Q: The target is a TusE/DsrC/DsvC family sulfur relay protein from Desulfobacter: MATLEFNGKTFEIDEDGFLLDYNMYNEEWVKYVQTQEGIDEMTDEHWKLVEVLQDYYEKNGIAPMVRVLSKLTKFKLKHIYELFPSGPGKGACKMAGLPKPTGCV

The starting antibody Fv, numbered sequentially along its heavy (H:) and light (L:) chains, is: VH: QVQLVESGPALVKPTQTLTLTCSFSGFSLSRYGIVISWIRQPPGKALEWLALIQSDDSKSYSSSLKTRLTISKDTSKSQVVLTMTNMDPVDTATYYCARSRSFTESTKPTFSLWGRGTLVTVSS VL: QPVLTQPPSASGTPGQRVTISCSGSSSNIGKNDVSWYQQVPGTAPKLLIYGDYILQSGVPDRFSGSKSATSASLAISGLQSEDEADYYCAALDISLGGSLVFGGGTKLTVL

The two are predicted to dock like this:
């Protein structure tokens, strides 16, 4: 367990930088991951990925596999990497506040 | 385990004030992007959105009904309360609370979780 | 009445494809995501589609959503008897001070 401070907010993270408590997801967490991904401005497509990931996780208890995420959003893997340079796991799942995925990467 | 439950059912007389409570479990209103709405449906008629409240206490009301509506929350009790003044027989409906998400400053009508609904009857 | 216009009814036979339209404006569907709901009489609505075309987890992929300009469409392929229900579209409308709006609903009958 480690701690991260960003813009006056403290987050408990795992050794790979994922939130330990999904319910601690907030606006500052999104801004922090933006800085790590080099995302200047969140677009509708970024938010679609976050929304789908959070919805799937809340219903299933795990992140979707990349093939499922791609099918649901109609985003090809290449496009997901264009939106989140670290990819669907280390980028999109992390921003969504999900724990470290076993299936999303 | 995640659920919403409306109070009631209720029988009110015309001109009275309705108070409905949505009690929820399995999530916290303190989580970013949580939005609770009230939506009603008169018997045999369409869904009509009434009001919403967000985790940051931002509120929005149906433009046609806003002078009659007040929404509030109590995060520690996991409750959202709707008050509607000057009830009339045309307000007889099933009232639902529903959860959606807000990303950034815009609210999306993604009502992924609904209560069972509660019948409110307004009769003289 | 409703800001979003749907046909009041639709029908089809099992195995057929049915579409339900939702007509709006530049202040709602033209700028904002559309969601679709199924309501079996006597029950609460159930989310089918959000983000114009994204299937809710657990919804069969014979349901699909699309949007063009200020109009949205729900399609049901391989129609089944259990698809008989009321269907509603919804969107944010920025001209109403940010109100959420539902369509008038479409009663789908499976013949």

A: All structures and outcomes here are predictions, untested by experiment.

Q: The first step is H:K108S, in CDR-H3, where the lysine grazes the target's Glu51. What happens?

A: It is predicted to be very harmful, leaving no reliable binding pose. The positive charge may matter more than that faint contact suggests.

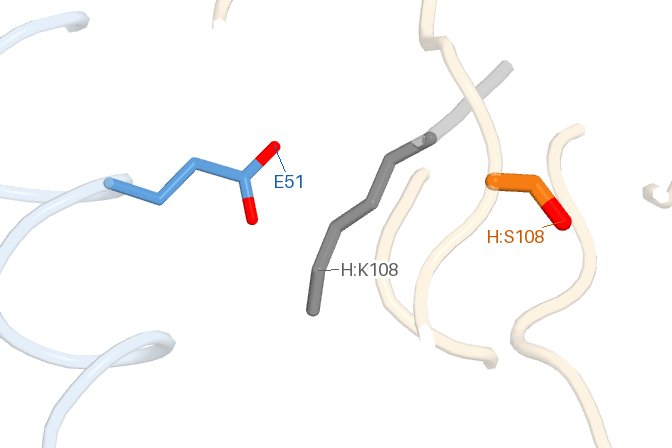
H:K108S overlaid on the earlier pose near Glu51, with the old side chain gray, the new one orange and target residues blue. Here and below, any dashes link polar atoms that lie close in one sampled model; the text goes by what most predictions agree on, which may be fewer bonds.

Q: What about H:R31K + H:F103G + H:S112F? H:Arg31 touches Tyr22 and Asn23 and salt-bridges Glu58, H:Phe103 rests on Trp47 and Glu51, and H:Ser112 brushes Asp55.

A: This scores far below the template, the best design so far. Its placement is uncertain, and no mutation can be singled out.

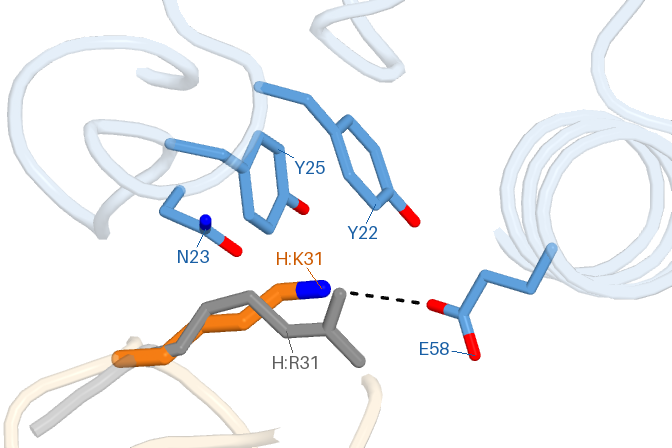
H:R31K with Tyr22, Asn23, Tyr25 and Glu58.

Q: And L:Y53D? This CDR-L2 tyrosine lies against Thr73 and Lys74, hydrogen-bonding to the Thr73 backbone.

A: The predicted effect is strongly negative, with no dependable pose. Even near lysines, a carboxylate apparently cannot replace the ring's broad surface.

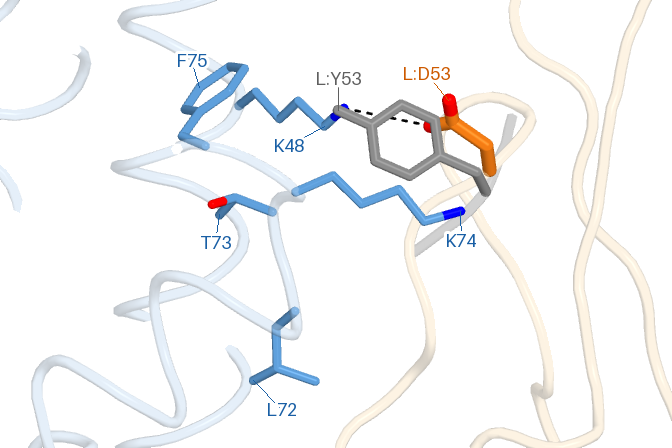
L:Y53D with Lys48, Leu72, Thr73, Lys74 and Phe75.

Q: Next is H:Y32A + H:T104H. The CDR-H1 tyrosine covers Tyr25, Asn26 and Glu27, and the threonine meets Trp47.

A: The pair is predicted to be helpful and becomes the template. H:Ala32 keeps only Asn26, while H:His104 touches Trp47 and adds a backbone hydrogen bond with Glu27. L:Tyr53 gains Lys48, and L:Gln56 loses its packing against Lys59. The new bond may contribute, but neither mutation is tested alone.

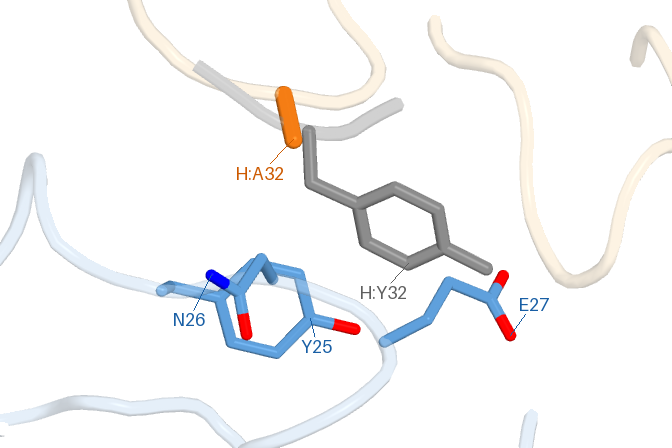
H:Y32A with Tyr25, Asn26 and Glu27.

Q: How does H:R101Q + L:Q56M fare? The arginine salt-bridges Asp55 and Glu58, while the glutamine skims Lys59 and Leu72.

A: It scores far below the template and finds no convincing pose. Losing the charge is a plausible cause, though the methionine could contribute.

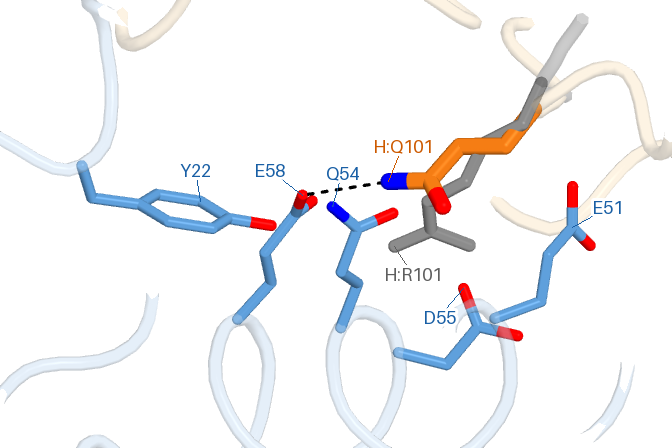
H:R101Q with Tyr22, Glu51, Gln54, Asp55 and Glu58.

Q: What of L:Y53T, with the tyrosine now against Lys48, Lys74 and Phe75?

A: It is predicted to be very harmful, and the pose is unresolved. Neutral threonine fares poorly as aspartate did, suggesting that the missing ring is the problem.

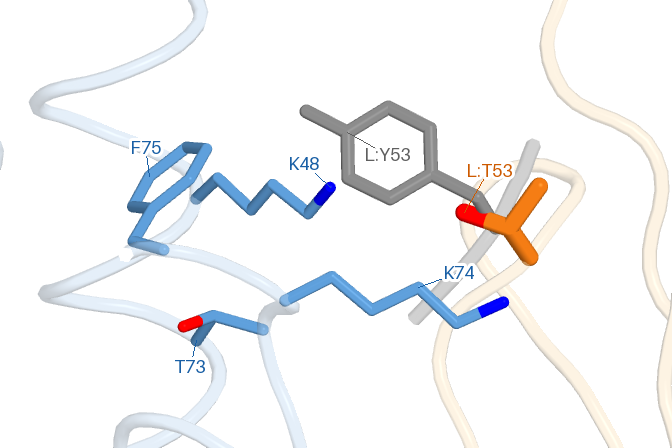
L:Y53T with Lys48, Thr73, Lys74 and Phe75.

Q: And H:R101L, replacing the arginine that pairs with Asp55 and Glu58?

A: The predicted effect is strongly negative. Leucine touches Gln54 and Glu58 but cannot form salt bridges, and H:Arg31 loses its own to Glu58. This acidic stretch of helix seems to need a positive partner.

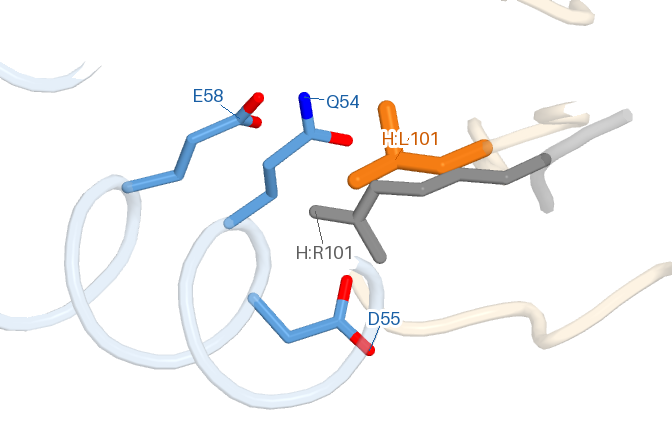
H:R101L with Gln54, Asp55 and Glu58.

Q: Consider H:R101H + L:D52Q + L:L55V. Besides the arginine's salt bridges, L:Asp52 grazes Lys48, and L:Leu55 holds Leu72 through packing and a backbone hydrogen bond.

A: The set scores far below the template, without a trustworthy pose. Histidine is shorter and mostly neutral, which fits the other losses at H:101, although the light-chain mutations may share the blame.

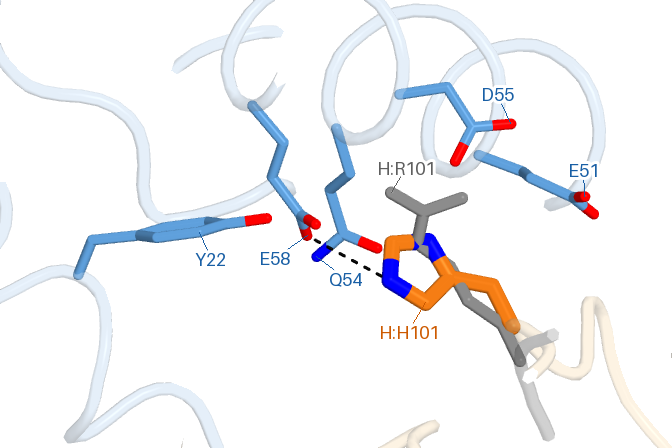
H:R101H with Tyr22, Glu51, Gln54, Asp55 and Glu58.

Q: What does L:G51S + L:L55R do? The glycine's backbone hydrogen-bonds to Lys48, and the leucine sits against Leu72.

A: It is predicted to be harmful. L:Ser51 bonds to Glu51 instead, and L:Arg55 hardly reaches Leu72. New hydrogen bonds from H:Ala32 to Tyr25 and L:Tyr50 to Asp55 apparently cannot offset the lost CDR-L2 contacts.

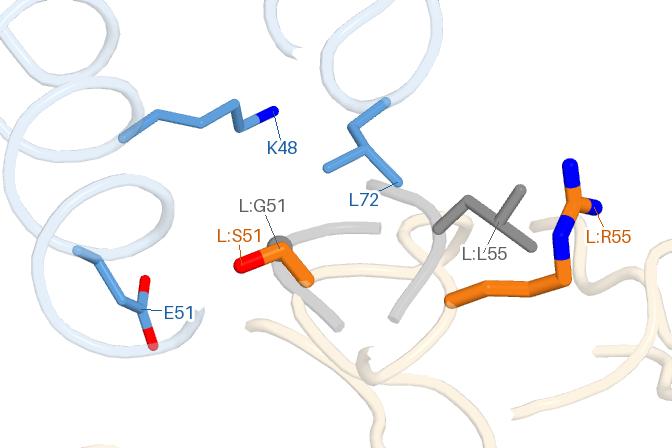
L:G51S + L:L55R with Lys48, Glu51 and Leu72.

Q: Then H:S112H, where the serine only brushes Asp55?

A: This scores above the template and replaces it. Histidine contacts and hydrogen-bonds to both Glu51 and Asp55, probably because its ring spans acids that serine is too short to bridge. H:Thr110 gives up its bond to Glu51, L:Asp33 no longer sits unfavorably close to that acid, and L:Ile54 gains Thr73.

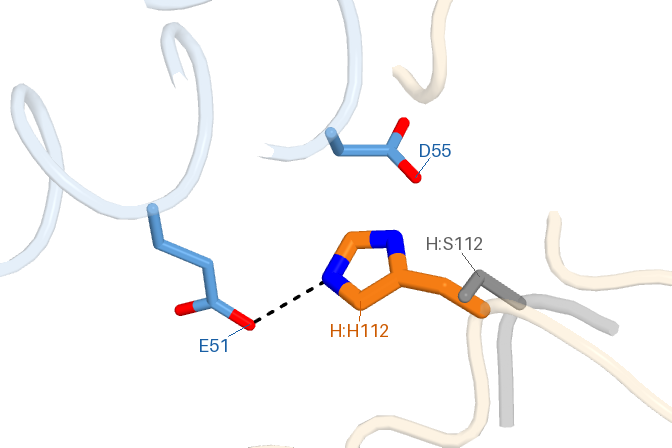
H:S112H with Glu51 and Asp55.

Q: How about H:R31F + H:A32F + H:F103Y? H:Arg31 contacts Tyr22, Asn23, Gln54 and Glu58; H:Ala32 touches Asn26; H:Phe103 meets Trp47, Val50 and Glu51.

A: The predicted effect is positive, and all three enter the template. H:Phe31 lies against Tyr22, Asn23, Tyr25 and Gln54, while H:Phe32 spreads over Tyr25, Asn26, Glu27, Val30 and Trp47. H:Tyr103 keeps only Trp47, which H:His104 releases. Broader packing on this aromatic patch may outweigh the lost Glu58 salt bridge, but the credit belongs to the set.

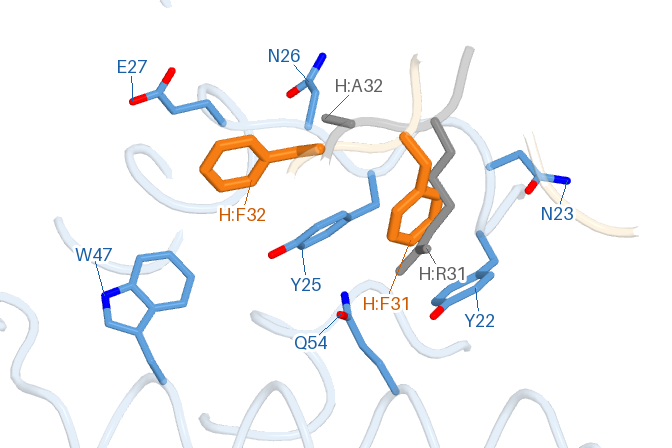
H:R31F + H:A32F with Tyr22, Asn23, Tyr25, Asn26, Glu27, Trp47 and Gln54.

Q: Take H:Q54Y + L:D33T. The glutamine has no stable target contact, and the aspartate skims Lys48.

A: The pair is predicted to be very harmful. Neither new residue steadily touches the target. L:Tyr53 and L:Ser57 gain contacts, but H:His112 loses its hydrogen bonds to Glu51 and Asp55, and H:Arg101 its bond to Gln54, so the damage looks indirect.

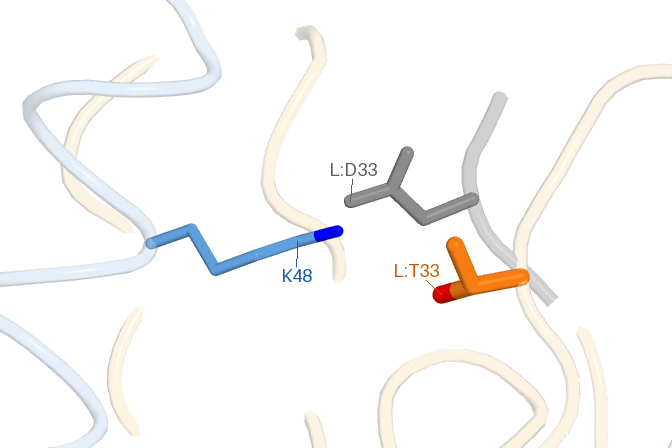
L:D33T with Lys48.

Q: And H:T107S + L:I54L + L:L92V? Only the isoleucine has steady contacts, with Lys48, Val52 and Thr73.

A: This scores below the template. L:Leu54 trades Val52 for Lys74, H:Ser107 bonds to Glu51, and L:Val92 stays clear. Despite gains such as a salt bridge from H:Arg101 to Asp55, H:His112 loses its Glu51 bond and L:Tyr53 lets go of Lys48, which may explain the drop.

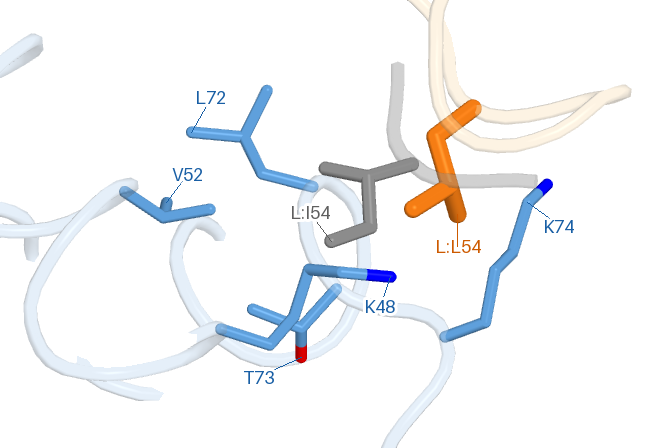
L:I54L with Lys48, Val52, Leu72, Thr73 and Lys74.

Q: What about H:S28N + L:I54L, changing that same isoleucine and a serine with no steady contact?

A: The predicted effect is strongly negative. H:Asn28 stays off the target and leucine keeps isoleucine's partners, yet the hydrogen bonds from H:His112 to Glu51 and L:Tyr53 to Lys48 vanish again. Isoleucine's shape may help seat the interface, though the contacts do not explain the size of this loss.

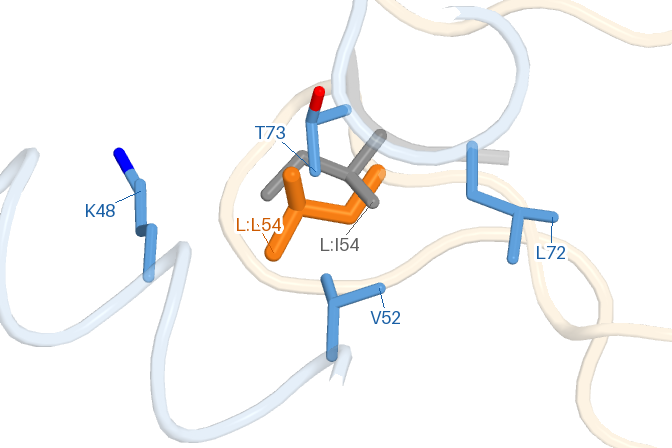
L:I54L with Lys48, Val52, Leu72 and Thr73.

Q: Next, H:L113V + L:Y50G + L:L55K? H:Leu113 grazes Lys59, the framework tyrosine covers Glu51 and Val52, and L:Leu55 holds Leu72.

A: These are predicted to be harmful. The valine and glycine make no steady contact, and L:Lys55 keeps only the backbone bond to Leu72. L:Gly51 and L:Tyr53 also lose Lys48. Reduced light-chain packing is a likely cause.

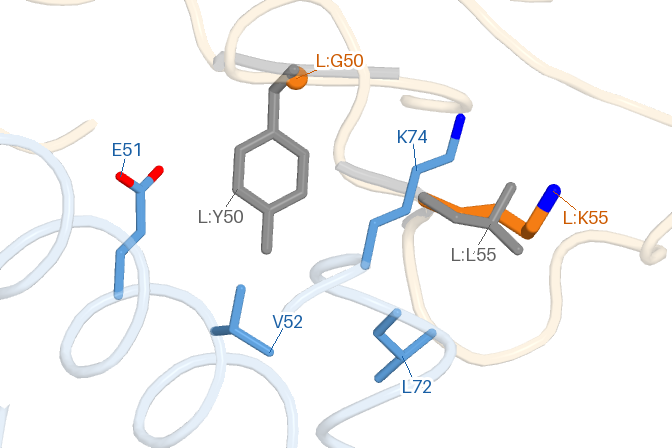
L:L55K + L:Y50G with Glu51, Val52, Leu72 and Lys74.

Q: And H:F32K + H:H112N + L:L55F? The old residues cover the patch around Tyr25 and Trp47, bridge Glu51 and Asp55, and hold Leu72, respectively.

A: This scores far below the template. H:Lys32 loses Asn26 and Val30, H:Asn112 bonds only to Asp55, and L:Phe55 scarcely meets Leu72. All three sites lose contacts, so the cost may be shared.

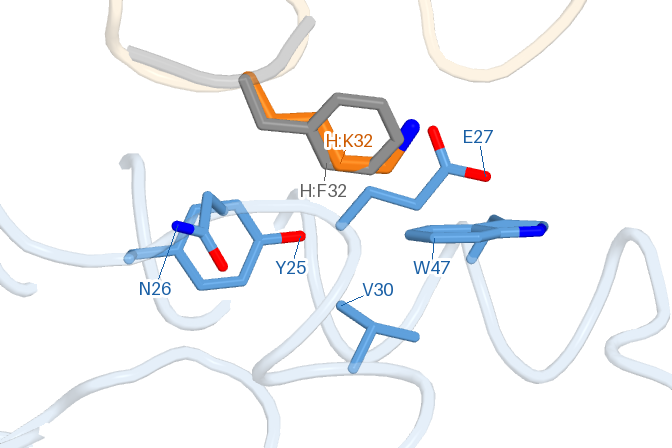
H:F32K with Tyr25, Asn26, Glu27, Val30 and Trp47.

Q: Which design is best overall?

A: The one carrying H:R31F + H:Y32F + H:F103Y + H:T104H + H:S112H, which scores far above the start and has a confidently predicted interface: VH: QVQLVESGPALVKPTQTLTLTCSFSGFSLSFFGIVISWIRQPPGKALEWLALIQSDDSKSYSSSLKTRLTISKDTSKSQVVLTMTNMDPVDTATYYCARSRSYHESTKPTFHLWGRGTLVTVSS VL: QPVLTQPPSASGTPGQRVTISCSGSSSNIGKNDVSWYQQVPGTAPKLLIYGDYILQSGVPDRFSGSKSATSASLAISGLQSEDEADYYCAALDISLGGSLVFGGGTKLTVL

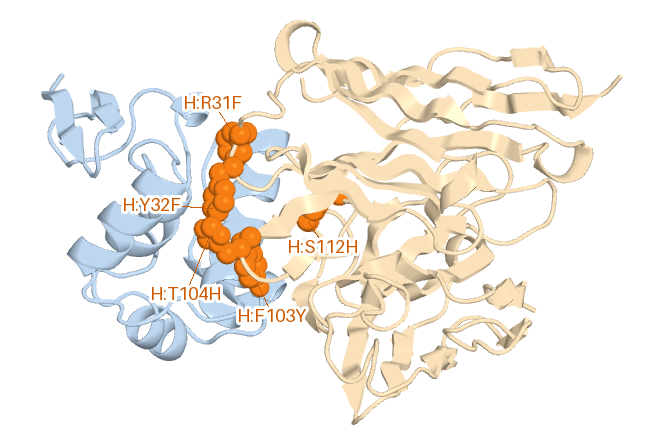
The final complex, with the target pale blue, the binder pale orange and side chains that differ from the start as orange spheres.

Q: What does this target want from a binder?

A: The predictions favor positive charges and hydrogen-bond donors along its acidic helix: H:Arg99 and H:Arg101 at Glu58, H:Lys108 at Glu51, and H:His112 between Glu51 and Asp55. They also favor aromatic rings at H:31, H:32 and H:103 over the patch around Tyr22, Tyr25 and Trp47, although those are only judged together.

On the light chain, they favor the original residues: L:Tyr50 over Glu51 and Val52, L:Gly51 at Lys48, L:Tyr53 against Lys48, Lys74 and Phe75, and aliphatic L:Ile54 and L:Leu55 against Val52 and Leu72. The clearest things to avoid are removing the charge at H:101 or H:108 and shrinking L:Tyr53. Even conservative or noncontacting mutations deserve caution when they come with lost hydrogen bonds at H:His112.